Designing a minibinder against a bacterial type I site-specific deoxyribonuclease

The binder covers a surface of this type I site-specific deoxyribonuclease where helices, strands and loops meet, presenting aromatic and aliphatic side chains among polar and charged ones.

Target sequence: MSGKEAQARVKIDKLLLEANWRLVEERGKKPNVICEHRITKKRYSTDSMGDDFEKAKNGFVDYVFFDNSNKPIGVLEAKRESVNPLEAKEQARTYAQSLNVRHIFLSNGNVHYYWDLEEGNPQVITKFLSLEELGEAKKWNPNPSRL

Starting binder, 94 residues: NSASDILPKLGFIYIITLAQFNMLSYYTPEEKRIAKEYKKQAKEKFKKAVKEFKEMKKKGVSEEEAEELLEKFRKEMRKLNKKAEKEKKKSRKS

Computed backbone of the complex, before any changes:
Amino acid sequence: MSGKEAQARVKIDKLLLEANWRLVEERGKKPNVICEHRITKKRYSTDSMGDDFEKAKNGFVDYVFFDNSNKPIGVLEAKRESVNPLEAKEQARTYAQSLNVRHIFLSNGNVHYYWDLEEGNPQVITKFLSLEELGEAKKWNPNPSRL
Amino acid sequence: NSASDILPKLGFIYIITLAQFNMLSYYTPEEKRIAKEYKKQAKEKFKKAVKEFKEMKKKGVSEEEAEELLEKFRKEMRKLNKKAEKEKKKSRKS
Repeated sequence: MSGKEAQARVKIDKLLLEANWRLVEERGKKPNVICEHRITKKRYSTDSMGDDFEKAKNGFVDYVFFDNSNKPIGVLEAKRESVNPLEAKEQARTYAQSLNVRHIFLSNGNVHYYWDLEEGNPQVITKFLSLEELGEAKKWNPNPSRL
Repeated sequence: NSASDILPKLGFIYIITLAQFNMLSYYTPEEKRIAKEYKKQAKEKFKKAVKEFKEMKKKGVSEEEAEELLEKFRKEMRKLNKKAEKEKKKSRKS
């Protein structure tokens, strides 16, 4: 992991914590985010997979989000700070489709997008959506001025 | 997307499934035994899915056939996760 990518991930982790995501176990609650940069040493535990697994493995999503039932609900693809996060759009779509999840974040640490694959296109955001905002709440949504 | 991309998707689903077993917090020896058993079952189903795709690829796989295999594999992994959680809950009631 490059130093510039690590800087972006520090900012992303902070924003995720501010949105009440758990990247580590907290007060008896399990983490609800899997982070690639925190599981890289787990490669030892998969050594018994053999050649078939190595050929099937092609890349990593940077973050996977889970609901309270431990079901995948979304993904985040991170880029280093100098890269437009939208460049990760199709890569993130592939990961989301693989897990059959609808919620995508794209971020370079400074610029962030939220994308609901079932509702439209990526939208700029200034803070990440919480688990409650993604999975549990029916969208109560007063009609904006465009109606 | 072509059917040739399904192996990375199968691998990704499998890796996430393994990570989810770790998130279930297997603390007791019985819980660790449960995790080990379901990881073994997930590995066997992953090997089977890879083999099935390789056989389909030899015969000319359509995009629809590849998507069906992916969905079948997702459902199998979800089922294993549910069974592991159920067995873990049962072990806690003793």

At the outset, the binder's first helix lies across target I34, F53, F66, Y95 and L99, with further contacts from the following loop and the other two helices. All structures and outcomes here come from computation, not measurement. Each variant is made from and compared with the baseline, the best design so far.

1. Does the F12M variant show enhanced predicted affinity over the starting design? No, it is comparable. Binder F12, in the first helix, rests against target V61, Y95, S98 and L99. Methionine keeps target Y95 and L99 and trades the others for F60, suggesting that a flexible hydrophobic chain can stand in for the ring. The baseline stays.

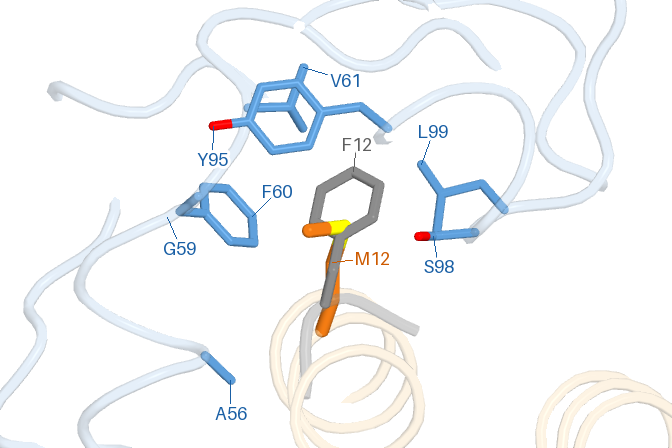
F12M beside target F60, V61, Y95 and L99, with the old side chain gray, the new one orange and target residues blue. These views use one predicted model apiece and draw its polar contacts as dashes; the text goes by what most predictions agree on, which may be fewer bonds.

2. Would F12Y+Q20Y+E85Y hurt the binder's modelled grip? Yes, it would weaken binding. In the baseline, binder F12 sits among hydrophobic residues, Q20 hydrogen-bonds to the backbone of target N70, and third-helix E85 grazes the target. Tyrosine might fit poorly at any of these sites, but the variant cannot be placed reliably, so the cause stays open.

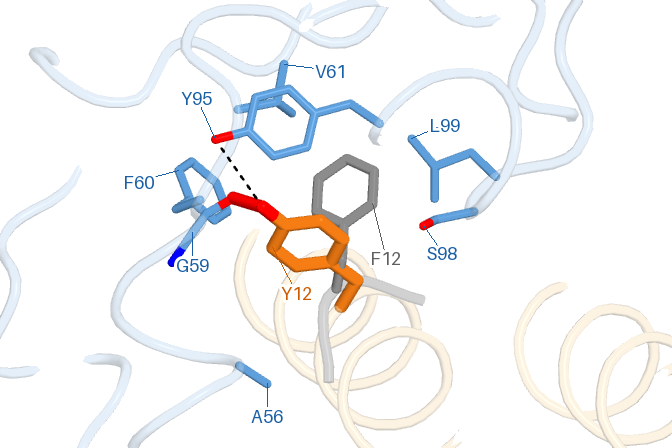
The F12Y mutation, with target V61, Y95, S98 and L99.

3. Is the binder predicted to bind better with N22S+E85H+K88R? No, worse. Binder N22 in the first helix and K88 in the third have no lasting partner, and E85 only brushes target S69 and N70. The variant's placement is uncertain, and these sparse contacts do not explain the loss.

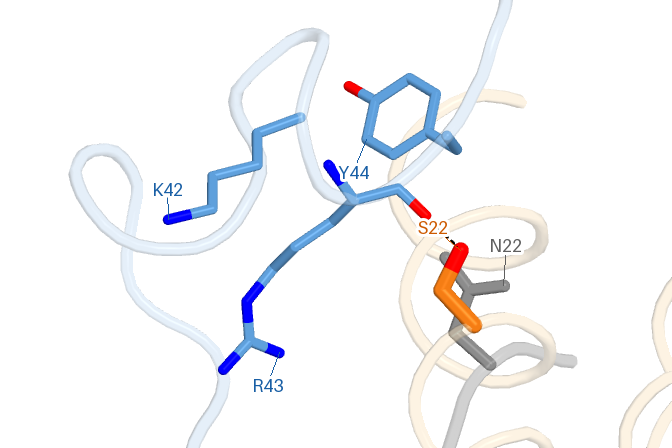
The N22S mutation, with target K42, R43 and Y44.

4. Does K9R enhance the computed affinity? Yes, it does. Binder K9, in the first helix, leans on target S98. Arginine keeps that contact, adds a hydrogen bond to it and reaches target T94. Its longer reach and additional hydrogen-bond donors probably suit this polar edge of a target helix. K9R joins the baseline.

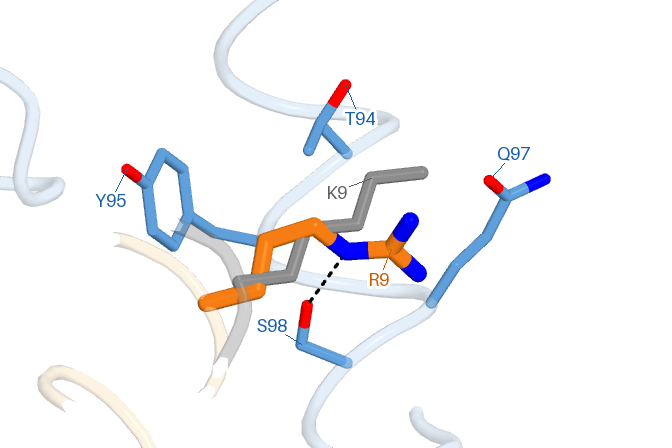
K9R beside target T94, Y95, Q97 and S98.

5. Would Y27F be expected to loosen the binder's grip? No, binding should hold steady. Binder Y27, in the loop, hydrogen-bonds to target E25, whereas phenylalanine lacks the hydroxyl and finds no stable partner. That bond seems to be worth little, perhaps because water competes for it. The baseline keeps tyrosine.

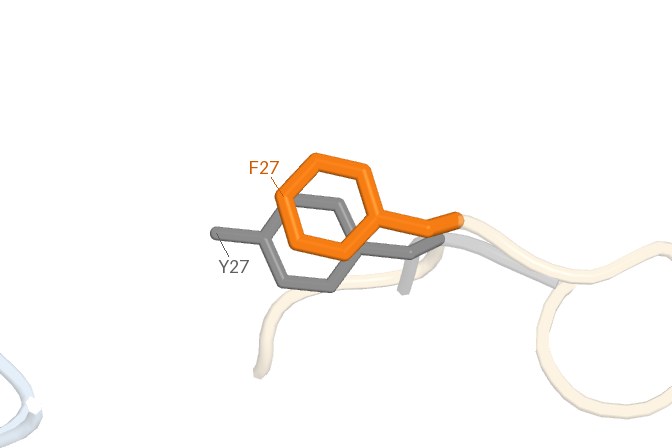
Y27F, with the old binder laid onto the new pose and no target residue near enough to draw.

6. Does the modelled binder bind better with P8Q+I15V+M23L? No, worse. All three mutations lie in the first helix. Binder Q8 meets target A56 more fully than proline does, but V15 loses target F53 while keeping Y44 and F60, and L23 loses target F66. Reduced hydrophobic coverage is a plausible cause, though this variant cannot single out a mutation.

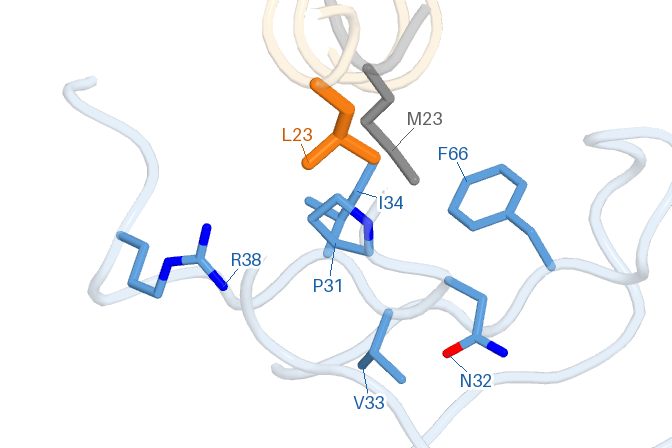
The M23L mutation, with target P31, I34 and F66.

7. Does the P8F variant show higher predicted affinity than the baseline? No, it is comparable. Binder P8 skims target A56 and Y95, while phenylalanine lies against both, plus K55 and T94. However, binder R9 loses its contact with target T94 and its hydrogen bond to S98, so gains and losses may cancel. Proline stays.

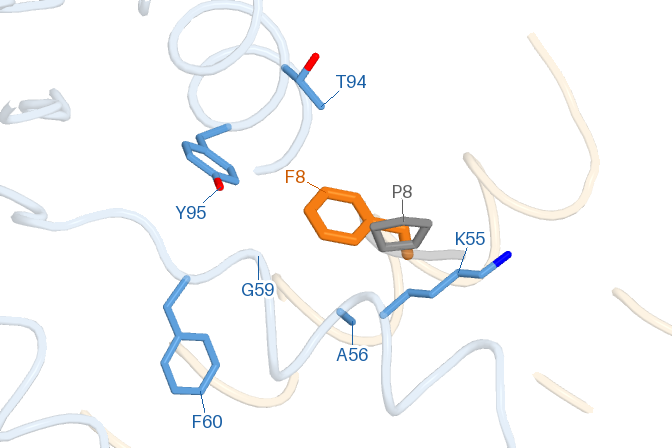
P8F beside target K55, A56, T94 and Y95.

8. Would M23L alone hurt the computed grip? No, it would improve it. Binder M23 touches target P31, I34 and F66, and leucine retains only I34, so added contact at this position is not the explanation. Leucine's lower flexibility may help. The loss in variant 6 now points to P8Q, I15V or the combination of mutations. M23L is carried forward.

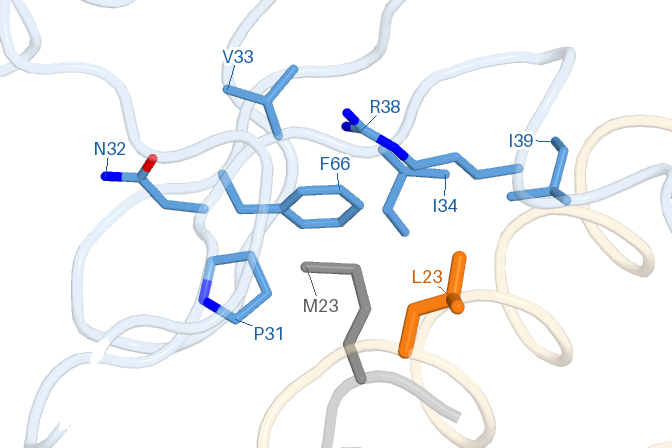
M23L beside target P31, I34, I39 and F66.

9. Is binding predicted to be better with I15R+Y27G+K83E? No, far worse. Binder I15 nestles among target Y44, F53 and F60. Arginine forms a salt bridge with target E36 and a hydrogen bond to the K57 backbone, but leaves Y44 and F53, and the binder shifts. Binder G27 loses target E25, while third-helix position 83 stays off the interface. A charge in the aromatic patch is a likely culprit, but is not tested alone.

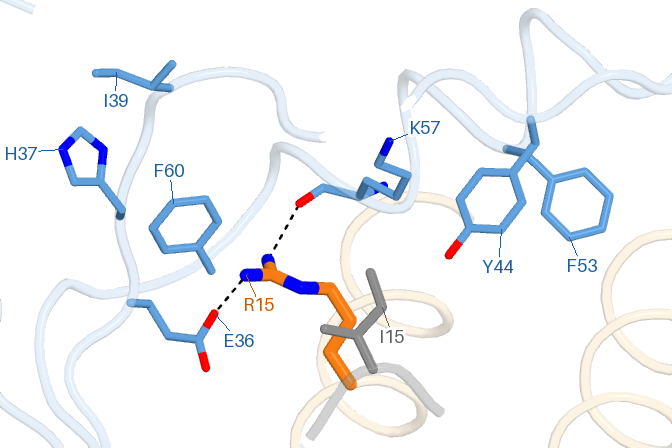
The I15R mutation, with target E36, Y44, F53, K57 and F60.

10. Does the Y26W variant show enhanced modelled affinity? No, diminished. Neither ring at this loop position holds on to the target. Elsewhere, binder Y27 loses target E25, and binder R78 loses its hydrogen bond to the backbone of target N70. The effect may be indirect, and its cause is unclear.

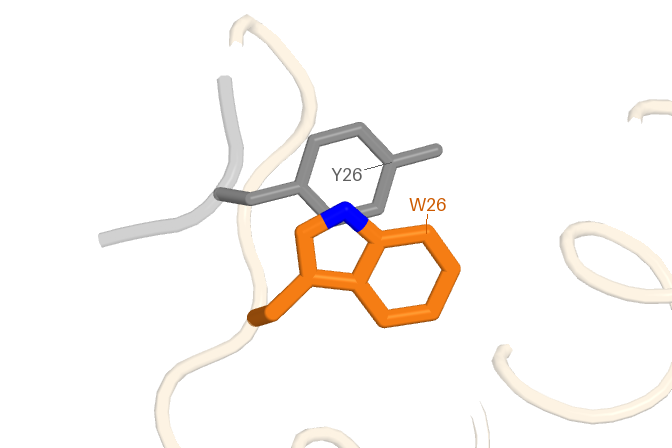
Y26W, with no target residue close enough to show.

11. Would I6M+N22D+Y26W hurt the predicted grip? Yes, it would weaken it. Binder D22 gains a hydrogen bond to target Y44, while positions 6 and 26 remain without partners. Meanwhile binder I15 loses target F60, and binder Y27 loses target E25. Y26W may contribute, since it is unfavorable alone on this same baseline.

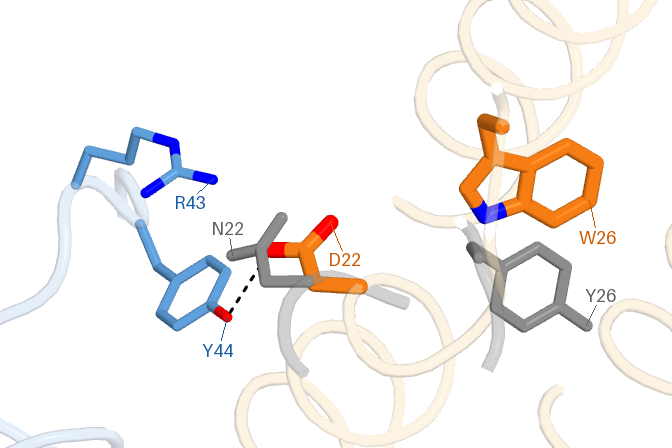
N22D and Y26W, with target R43 and Y44.

12. Is the binder expected to bind better with I13P? No, far worse. Binder I13 rests on target S98, and proline gives up that contact. The binder shifts, and its R9 loses target T94 and the hydrogen bond to S98. Proline cannot donate a backbone hydrogen bond, so it probably distorts the middle of the first helix.

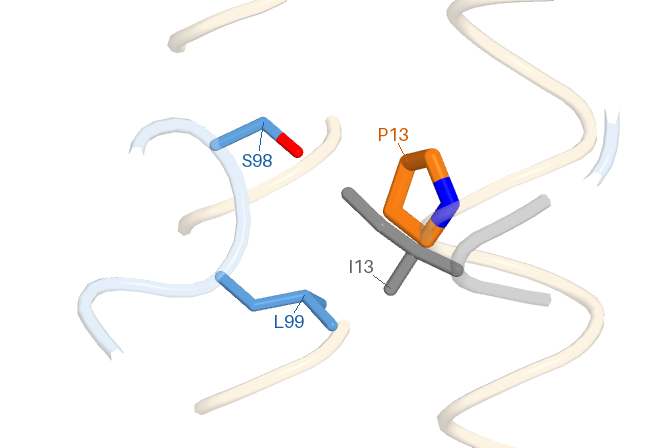
I13P beside target S98 and L99.

13. Does A19V enhance the computed affinity? No, it is comparable. Binder A19, in the first helix, touches target I34, and the larger valine also reaches F66. However, binder Y27 loses target E25, and binder R78 loses target N70 and K71, which may offset the added hydrophobic contact. The baseline is unchanged.

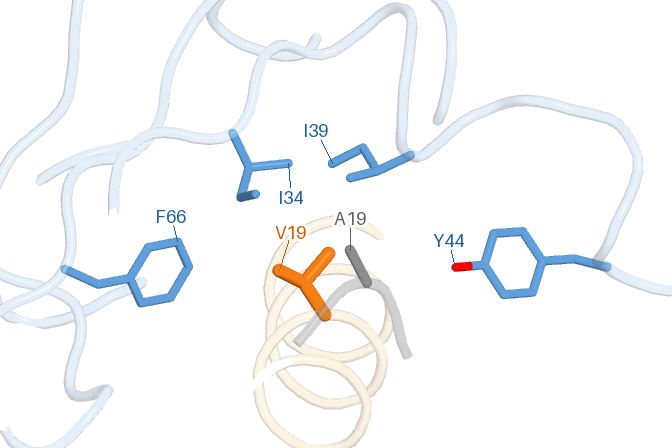
A19V beside target I34, I39, Y44 and F66.

14. Would L7I+A19V+L24M hurt the modelled grip? No, it would improve it. Binder V19 again adds target F66 to I34. First-helix L7 contacts target M49 and D52, whereas isoleucine only grazes D52 and A56. In the binder's loop, L24M gives up target P31, I34 and F66. The contacts do not explain the gain, but since A19V alone is neutral, at least one of its companions appears necessary. All three enter the baseline.

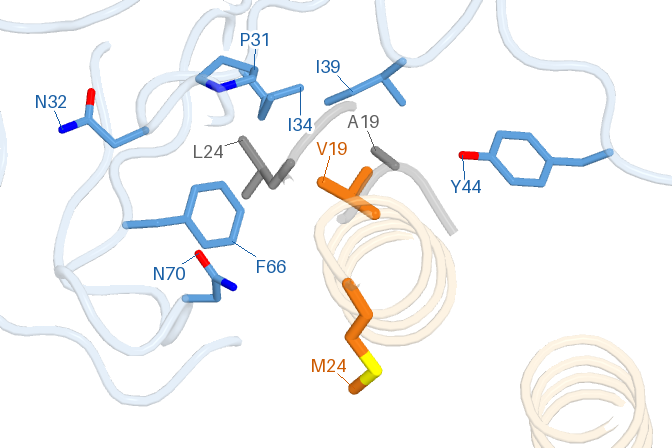
A19V and L24M, with target P31, I34, F66 and N70.

15. Is this baseline predicted to bind better with Y26W? No, about the same. Binder position 26 still has no partner. The Y27 and R78 contacts that the binder loses in variant 10 are already absent, which may be why tryptophan now costs nothing evident. It is not adopted.

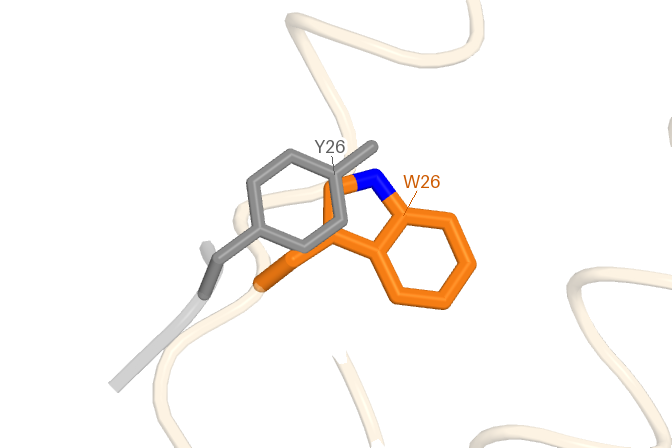
Y26W, with no target residue within drawing distance.

16. Does the I13V variant show enhanced predicted affinity? No, it is comparable. Both side chains touch target S98, so isoleucine's extra carbon appears dispensable. Unlike proline, valine also preserves the helix's backbone hydrogen bonding. The baseline keeps isoleucine.

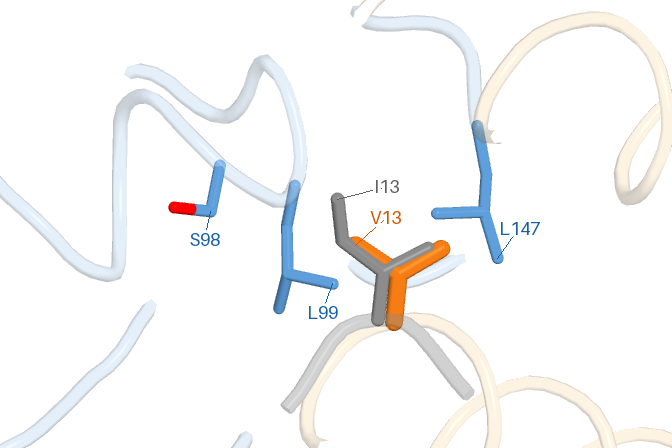
I13V beside target S98, L99 and L147.

17. Would F12Y alone hurt the computed grip? Yes, it would weaken binding. Binder F12 sits against target F60, V61, V64, Y95 and L99, and tyrosine loses V64. Since methionine is tolerated on an earlier baseline, the likely problem is fitting a polar hydroxyl into a hydrophobic pocket. This may also contribute to the loss in variant 2.

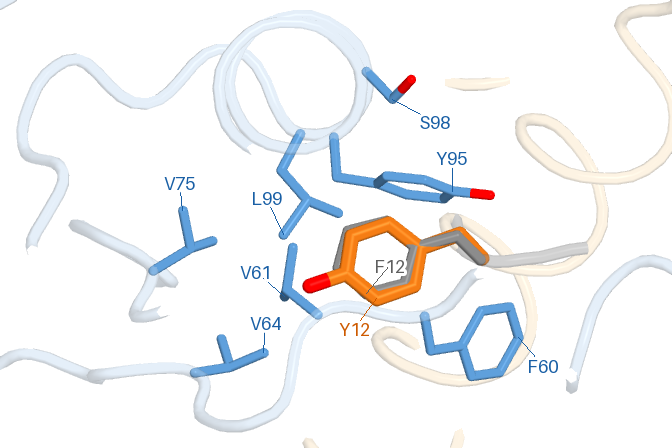
F12Y among target F60, V61, V64, Y95 and L99.

18. Does the modelled binder bind better with N22D? No, about the same. Binder N22 lightly brushes target K30, K42 and Y44, while aspartate hydrogen-bonds to Y44. The bond may only repay the cost of drawing a charged group away from water. The baseline stays.

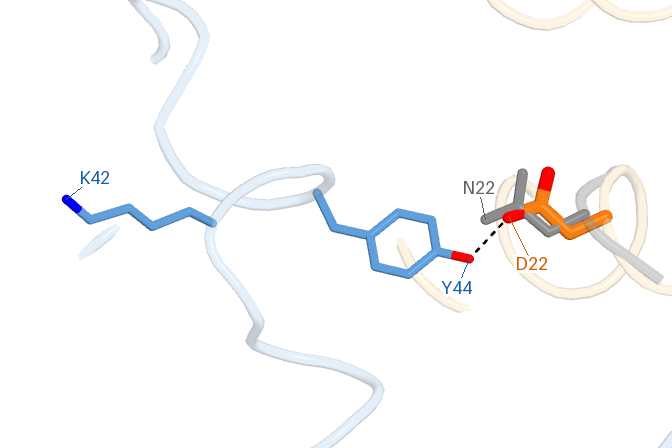
N22D beside target K42 and Y44.

The best design is variant 14, which carries L7I+K9R+A19V+M23L+L24M relative to the start. It is predicted to bind far better than the starting design, and its interface is modelled with confidence.

Final sequence: NSASDIIPRLGFIYIITLVQFNLMSYYTPEEKRIAKEYKKQAKEKFKKAVKEFKEMKKKGVSEEEAEELLEKFRKEMRKLNKKAEKEKKKSRKS

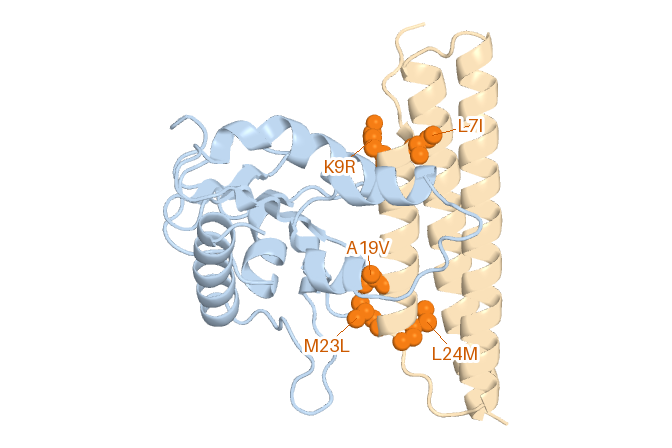
The final complex, with the target pale blue, the binder pale orange and side chains that differ from the start as orange spheres.

The predictions favor an unbroken first helix with a hydrophobic face. Binder F12 fills the pocket around target V64, Y95 and L99, and binder I15 covers target Y44, F53 and F60. Binder I16, V19 and L23 gather around target F66, with leucine preferred to methionine at 23. Either isoleucine or valine serves at binder position 13, while I7, V19 and M24 are supported as a gain only together.

Polar side chains suit the rim. Arginine is favored over lysine at binder position 9, where it meets target T94 and S98. Binder Q20 and R74 hydrogen-bond to the target backbone at N70 and S98 respectively, binder K43 bonds to target S45, and binder K54 pairs with target D52, although none of these four is tested alone.

The predictions disfavor proline at binder position 13 and a hydroxyl on the ring at 12. Less certainly, they also disfavor shrinking or charging position 15, and tryptophan at 26 is neutral at best. Extra contacts at positions 8 and 22 bring no predicted gain by themselves, so preserving the hydrophobic core of the interface comes first.